# Reshaping a minibinder against DNA polymerase III subunit delta

A lone tryptophan stands among the many arginines of this site on DNA polymerase III subunit delta, from an Acidobacteriota bacterium. Facing it is a three-helix minibinder of 72 residues. All structures and outcomes here are computed predictions, and none has been tested experimentally.

Target sequence: MKLPKSSRALLYRAFSKVSEVARRRAPQTSGITVRQLSRSLKRGDVDPVYLVIGEEAFLRRKAIEALREIVDVEDDSSLAFQRIDGSVATMAEVLDAARSLPLFLPATDHPSHLVLVRSFDPGPAVDGELLAEYLDSPVGGTCLVFEAPKLDSRKAAAKLLSNHATRVNCQRIESAAEIRRWIENSADARGFSMAPEAIAYLLEMVGLELQQLNQELDKVELFATKGECMSSKDLERLLGRSRSYSVFELTDALVARQSDPAVQVLNRLLDDGEEPARLLAMVSWVIRQLITARDLAGRGCPERELLAQLGGRWNQRQLFIETAAECDLRIWEDLLVSCAESDVAVKMQRGPGSRGTLEGLCRRICGA

Starting binder: MSEEERDKEDKKVFIEALELAIKLKKKQGDFDQAKIIERKLERLKNISDRDDFDSYKENVIDFLEDFMEENS

In silico complex, binder last:
Amino acid sequence: MKLPKSSRALLYRAFSKVSEVARRRAPQTSGITVRQLSRSLKRGDVDPVYLVIGEEAFLRRKAIEALREIVDVEDDSSLAFQRIDGSVATMAEVLDAARSLPLFLPATDHPSHLVLVRSFDPGPAVDGELLAEYLDSPVGGTCLVFEAPKLDSRKAAAKLLSNHATRVNCQRIESAAEIRRWIENSADARGFSMAPEAIAYLLEMVGLELQQLNQELDKVELFATKGECMSSKDLERLLGRSRSYSVFELTDALVARQSDPAVQVLNRLLDDGEEPARLLAMVSWVIRQLITARDLAGRGCPERELLAQLGGRWNQRQLFIETAAECDLRIWEDLLVSCAESDVAVKMQRGPGSRGTLEGLCRRICGA
Amino acid sequence: MSEEERDKEDKKVFIEALELAIKLKKKQGDFDQAKIIERKLERLKNISDRDDFDSYKENVIDFLEDFMEENS
Repeated sequence: MKLPKSSRALLYRAFSKVSEVARRRAPQTSGITVRQLSRSLKRGDVDPVYLVIGEEAFLRRKAIEALREIVDVEDDSSLAFQRIDGSVATMAEVLDAARSLPLFLPATDHPSHLVLVRSFDPGPAVDGELLAEYLDSPVGGTCLVFEAPKLDSRKAAAKLLSNHATRVNCQRIESAAEIRRWIENSADARGFSMAPEAIAYLLEMVGLELQQLNQELDKVELFATKGECMSSKDLERLLGRSRSYSVFELTDALVARQSDPAVQVLNRLLDDGEEPARLLAMVSWVIRQLITARDLAGRGCPERELLAQLGGRWNQRQLFIETAAECDLRIWEDLLVSCAESDVAVKMQRGPGSRGTLEGLCRRICGA
Repeated sequence: MSEEERDKEDKKVFIEALELAIKLKKKQGDFDQAKIIERKLERLKNISDRDDFDSYKENVIDFLEDFMEENS
């Protein structure tokens, strides 16, 4: 049902004020996000060439899904979508495909043809010349998409795409604050909300892996009542995970560098049946926050901005800053490597007992 | 204008927009979405620390921009 005309006027006026506030945000410097891409596509703003670039495969997949929806509105059998293996195709072949509109596609206001170049690898200098010619006069009706985890910026085609294509940023999200925002937005899109402590619980239990976080949110969605606000206790019940206060107790002890309390809580969680790999993820999360705090502080980041970049419960962020300053960045980074090595050792069945390995890591974080 | 006064004014802008969004969803009969917006409003009203406001305002802006797109 459409809103009444007077309600639309009130809506526009209120959101004009919101837009003014939003313009004071720091400008984005590495292209648009997948969320911003989706928003522009819903407005009908479809650009002729996109570069979907970054090491985060989950985000690249989401960007491609959004682009495909615009041109493939009826079903998957549409001839409007072409997928090209960019690791073996030449630029000439890519551009021939972009120029070859299918004869029987419906006439629309938006592109009727999507050419996706997967795993794009920029070629010799002649590819830059061909691409430059296309970019000067792109084919109307074609949306040409280059996707890659990274590009060799020394290559002419890569430089042209970076400068002239619409760049979709698919880099790994290392900021817990940005992941927290992603979680909130994802829950909103699913029709439920999450209390701040539930978000902290999810971050501290799962970490910053978008694919894993998405899988957990899919599980919550199956059981959440629409409009429901999920608490940390709801997540405990629905996801079959450790109690939130015990997870928080472990991470609190670690960030406070309280060795014996941390080991006592660790052992209680193990005795209660928590998986060693899960506990290793919780330890790794603490170390990643310490790395973030130490790195940003070392670069002269103001404390206010530093606090905003940290994840987890608000009341712990000042302590992360203080604790991170007690060691050089390299020491925290070496501990994160030790967490990765411990994970491999447990899986190889030849490592030391998981309990002893985890106890050792906790004591090393705490300065023992 | 001080940063504290600016934050207070920005908070008022967000509250006003969220209240309007709640009214519109209730009028449409979408009470599930209205509940989500009501909880955002409640959280925003109860934020007592500047740094938590700085963090949460980004979610509120993202939500309101999507709301505008869906209800224009």

The binder's first helix lies along a largely nonpolar stretch of the target that includes Leu11, Phe15 and Val18. Its second reaches target Glu184 and Asp188, and its third runs from target Trp314 past a series of arginines. Each variant is compared with the parent sequence, meaning the best design so far.

## Glu65Ala

Glu65Ala, in the binder's third helix, is computed to be unfavorable. Glutamate forms salt bridges with target Arg25 and Arg39, which alanine cannot do, and the variant has no reliable predicted placement. Losing those charge pairs is the likely cause, and Glu65 stays.

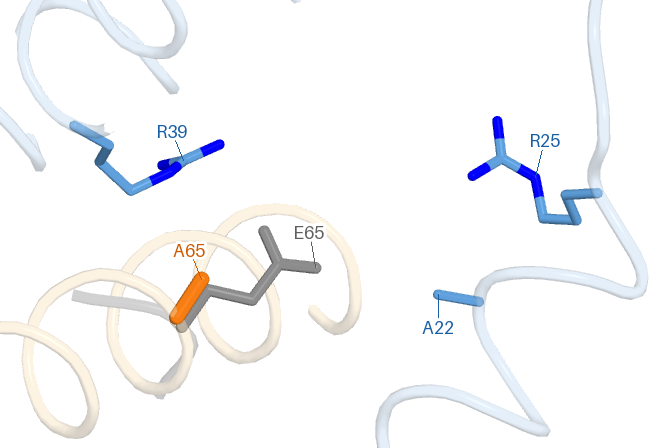
Binder Glu65Ala, with the old side chain in gray, the new one in orange, and target Ala22, Arg25 and Arg39 in blue. Here and below, any dashes link polar atoms that lie close in one sampled model; the text follows the consensus of the predictions, so the two can differ.

## Arg39Glu

Reversing a charge in the binder's second helix with Arg39Glu is computed to be neutral. Both side chains rest against target Cys229, suggesting that this contact depends little on charge. A few contacts around target Arg304 and Trp314 disappear, and the parent sequence stands.

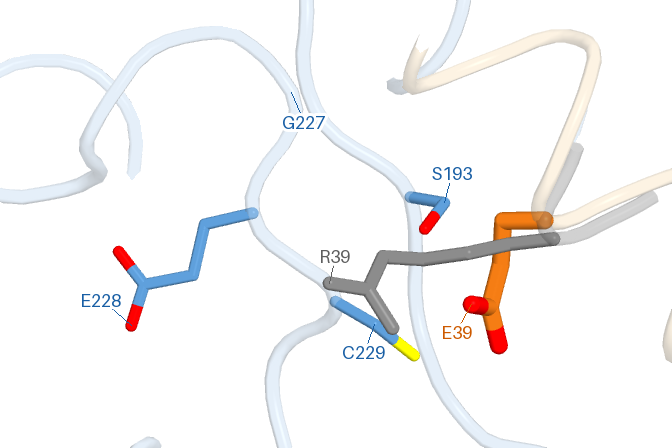
Binder Arg39Glu beside target Ser193, Gly227, Glu228 and Cys229.

## Asp62Trp

The third-helix replacement Asp62Trp is computed to be unfavorable. Aspartate pairs with target Arg25 and Arg35 and hydrogen-bonds to target Asn185. With tryptophan, the binder's position becomes uncertain, plausibly because a bulky, uncharged ring cannot sustain this polar network. The variant is dropped.

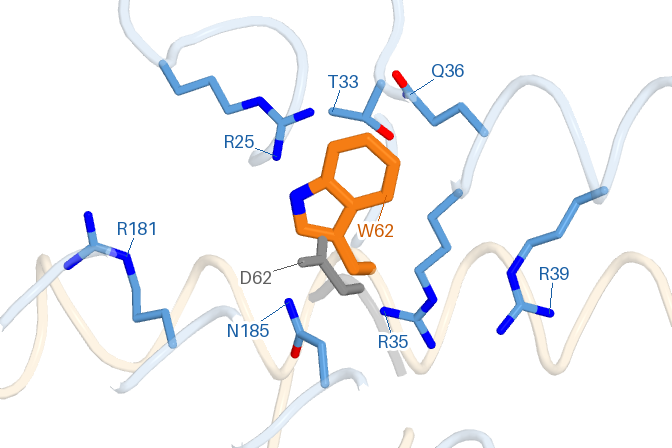
Binder Asp62Trp among target residues including Arg25, Arg35, Arg181 and Asn185.

## Asp66Leu

One turn further along, Asp66Leu is computed to be unfavorable and is set aside. Aspartate bridges target Arg35 and Arg39, whereas the leucine variant yields no dependable arrangement. Leucine has a similar branched shape, so the missing charge probably matters.

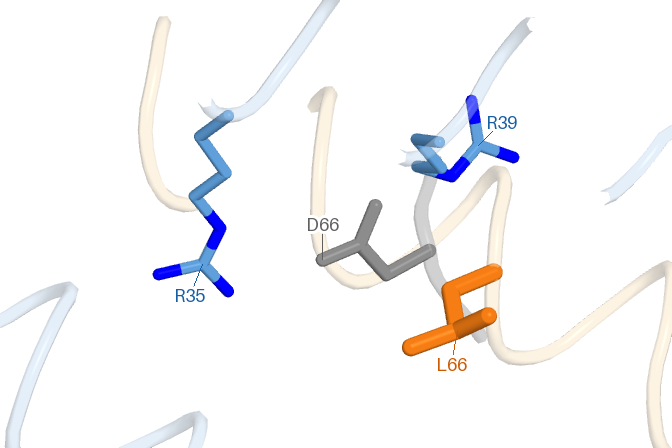
Binder Asp66Leu facing target Arg35 and Arg39.

## Ser55Glu

Ser55Glu, earlier in the third helix, is computed to be strongly favorable. Serine's hydrogen bond to target Arg180 gives way to a salt bridge, and the longer side chain also touches target Ala177. Added reach and complementary charge probably explain the gain. Nearby, binder Asp51 replaces binder Glu3 as the partner of target Arg304. This variant becomes the parent sequence.

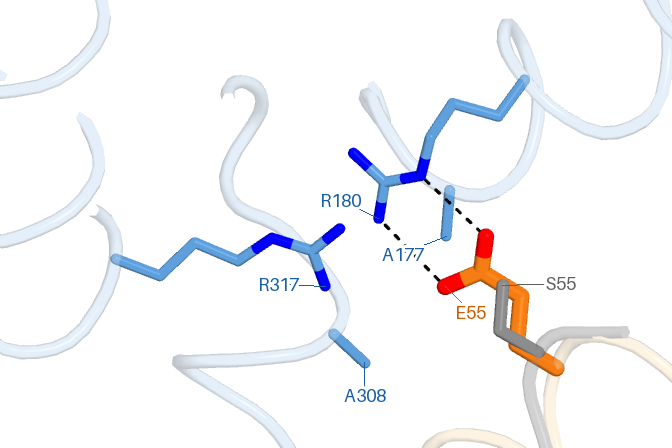
Binder Ser55Glu with target Ala177, Arg180, Ala308 and Arg317.

## Glu69Lys

Near the end of the third helix, Glu69Lys is computed to be strongly unfavorable. Glutamate lies against target Arg43 and forms a salt bridge with it, while the lysine variant cannot be placed with confidence. Repulsion between positive charges is a reasonable explanation, and Glu69 is retained.

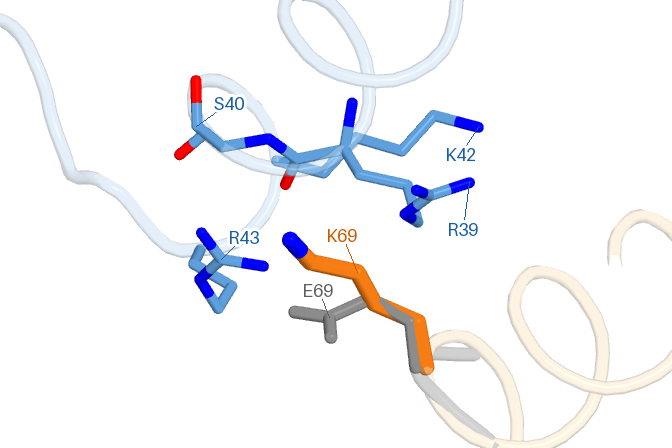
Binder Glu69Lys, overlaid on the parent sequence's pose, near target Arg39, Lys42 and Arg43.

## Asp66Glu

Lengthening a binder side chain with Asp66Glu is computed to be unfavorable. Glutamate keeps the salt bridge to target Arg35 and still touches target Arg39, but neither it nor binder Glu65 now pairs with that second arginine. Binder Glu55 does gain a bridge to target Arg317. Taken with the leucine result, this suggests that position 66 needs both negative charge and short reach. Aspartate stays.

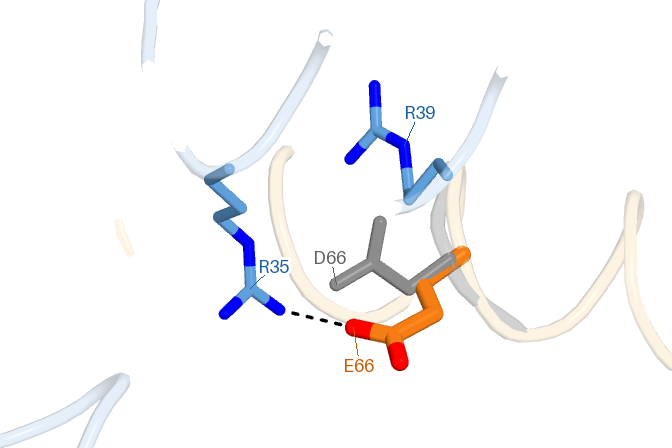
Binder Asp66Glu alongside target Arg35 and Arg39.

## Lys27Gln and Ser72Leu

Together, Lys27Gln in the first helix and Ser72Leu at the binder's tail are computed to be favorable. Lys27 only grazes the target's N-terminal end, and glutamine finds no lasting contact. Ser72 merely brushes target Tyr12, whereas leucine nestles against target Arg8, Leu11 and Tyr12, although binder Met68 loses touch with that Leu11. Extra nonpolar packing is a plausible reason, but neither replacement is tested alone. Both enter the parent sequence.

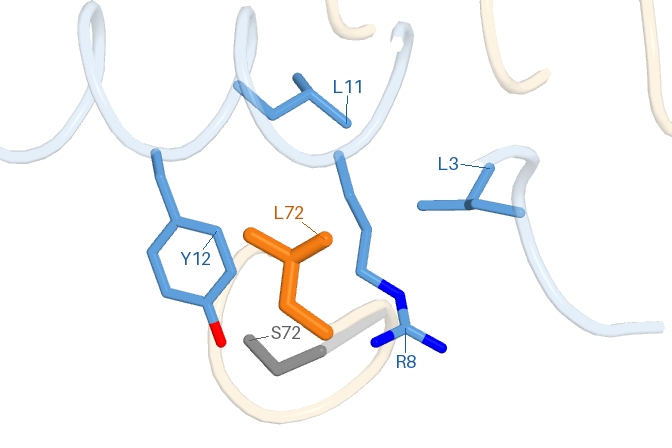
Binder Ser72Leu with target Leu3, Arg8, Leu11 and Tyr12.

## Arg39His and Asn59Asp

The variant combining binder Arg39His and Asn59Asp is computed to be unfavorable. Histidine still lies against target Glu228 and Cys229, trading a hydrogen bond to the target's Gly227 backbone for one to its Ser193. In the third helix, Asp59 loses asparagine's hydrogen bonds to target Asn185 and Asp188 and brings negative charge close to target Glu184. That repulsion may contribute, though the two replacements cannot be separated. Neither is kept.

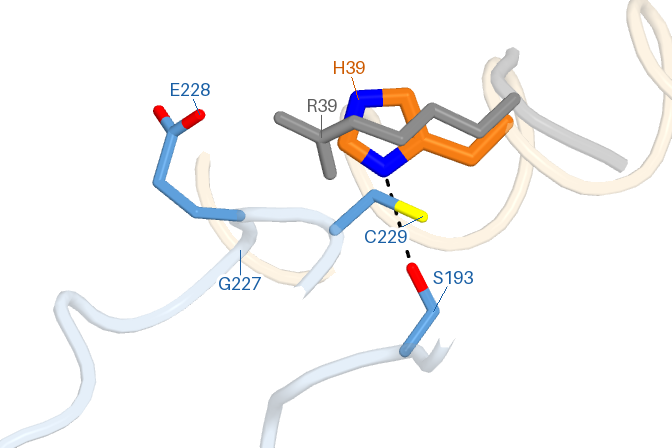
Binder Arg39His near target Ser193, Gly227, Glu228 and Cys229.

## Asp52Glu

Asp52Glu, near the start of the third helix, is computed to be favorable. Aspartate scarcely reaches target Trp314, but glutamate rests against it, perhaps because the extra methylene offers more surface to the ring. Binder Asp49 also regains contact with this tryptophan. The replacement is carried forward.

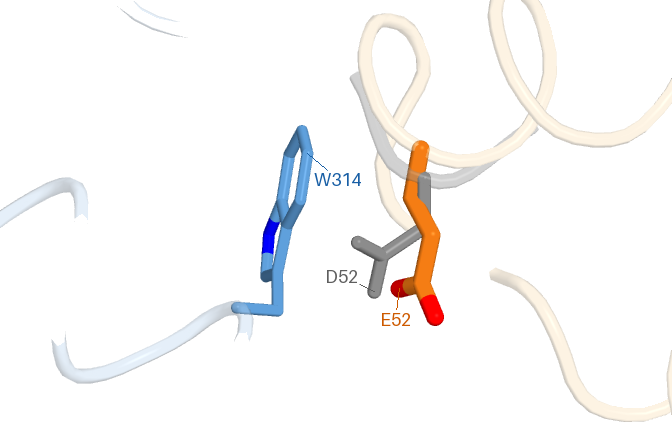
Binder Asp52Glu next to target Trp314.

## Ile61Asp and Glu65Gln

Making Ile61Asp and Glu65Gln together in the third helix is computed to be strongly unfavorable. Isoleucine sits against target Ala22 and Arg25, while glutamate bridges target Arg25 and Arg39. Both new side chains hydrogen-bond to target Ser19, but position 65 loses its salt bridges and Asp61 puts a charge beside nonpolar target Val18 and Ala22. The binder's first helix also loses contacts. Either replacement could be costly, and both are discarded.

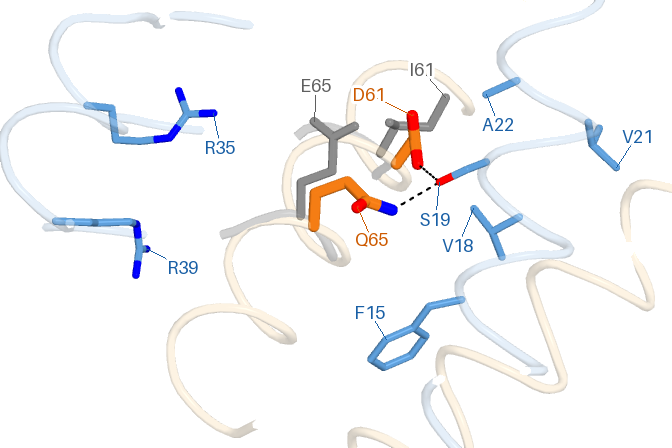
Binder Ile61Asp and Glu65Gln among target residues including Val18, Ser19, Ala22 and Arg39.

## Gln33Arg

In the second helix, Gln33Arg is computed to make no appreciable difference. Glutamine hardly meets target Asp188, while arginine hydrogen-bonds to its backbone. The new bond brings no evident benefit, and the parent sequence is unchanged.

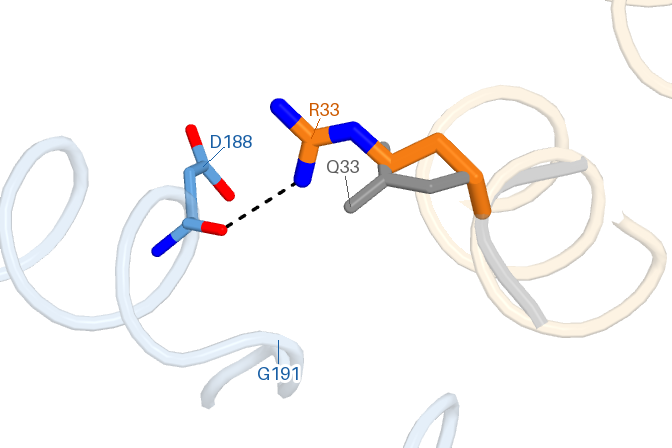
Binder Gln33Arg beside target Asp188 and Gly191.

## Leu24Ala and Glu69Asp

The pair Leu24Ala and Glu69Asp is computed to be neutral and is not adopted. In the first helix, alanine touches target Leu3 just as leucine does. Asp69 preserves the salt bridge to target Arg43 and adds one to target Arg39. Set against the lysine result, this suggests that charge matters more than length at position 69, although the paired effects could offset each other.

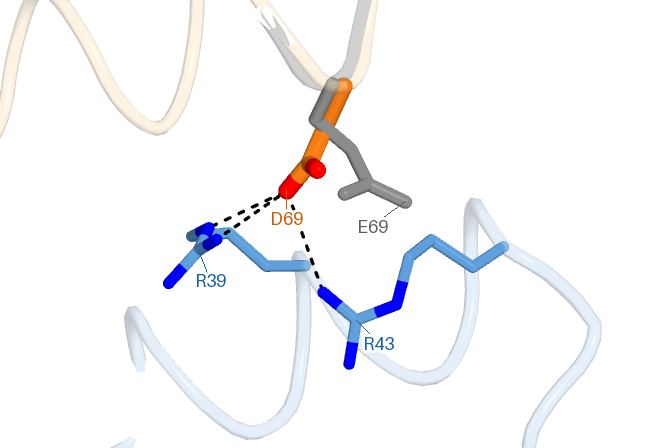
Binder Glu69Asp facing target Arg39 and Arg43.

## Gln27Glu

Gln27Glu is computed to be neither favorable nor unfavorable. Binder Gln27 only skims target Leu3, and glutamate has no persistent partner, so this position probably contributes little directly. Binder Glu65 loses its bridge to target Arg25 without apparent cost. Glutamine remains.

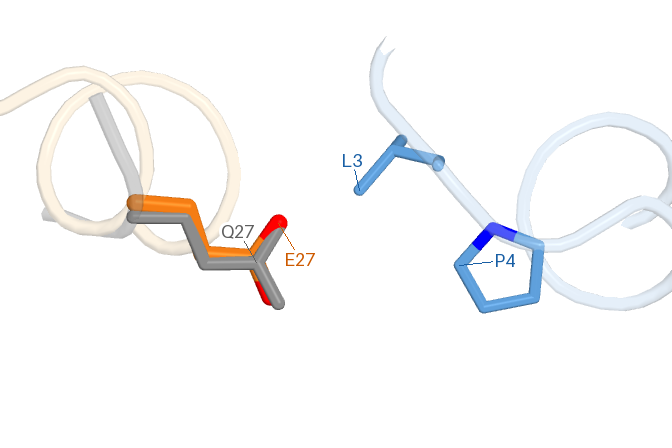
Binder Gln27Glu near target Leu3 and Pro4.

## Asp10Tyr

The first-helix replacement Asp10Tyr is computed to be neutral. Tyrosine keeps aspartate's contact with target Val21 but gives up its salt bridge to target Arg24, and a few contacts elsewhere lapse. The contacts do not explain why these losses are tolerated. The parent sequence stands.

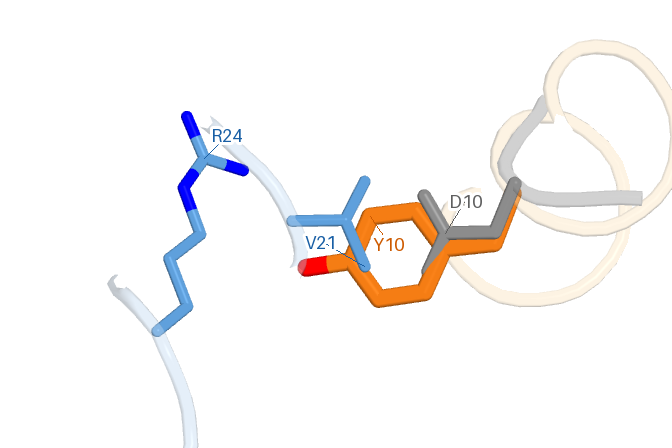
Binder Asp10Tyr with target Val21 and Arg24.

## The resulting design

The best design carries Lys27Gln, Asp52Glu, Ser55Glu and Ser72Leu. It is computed to be far more favorable than the start, and its interface is confidently predicted.

Final binder: MSEEERDKEDKKVFIEALELAIKLKKQQGDFDQAKIIERKLERLKNISDRDEFDEYKENVIDFLEDFMEENL

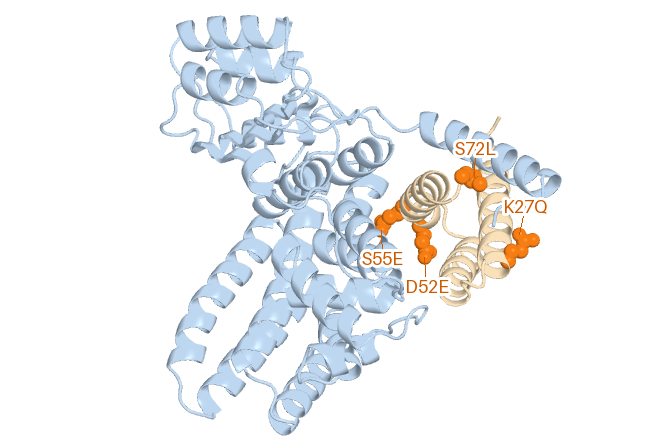
The final complex, with the target in pale blue, the binder in pale orange, and side chains that differ from the start as orange spheres.

## What this target wants from a binder

The predictions favor an acidic third helix matched to the target's arginines. Glutamate at binder position 55 reaches target Arg180, while binder Asp62, Glu65, Asp66 and Glu69 engage the target's Arg25, Arg35, Arg39 and Arg43. The preferred length is local: position 66 favors aspartate, position 69 appears to accept either acid, and position 52 favors glutamate against target Trp314.

Nonpolar contacts complete the modelled interface. Binder Phe14, Leu20, Ile61, Leu64, Met68 and Leu72 cover the target helix bearing Leu11, Phe15, Val18 and Ala22, though their individual contributions are not isolated.

The predictions disfavor removing the acids at binder positions 62, 65 and 66 or reversing the charge at 69. Paired replacements also caution, less certainly, against adding acids at 59, beside target Glu184, or at 61, against the nonpolar patch. Negative charge is predicted to serve best where it can reach a positive partner on the target.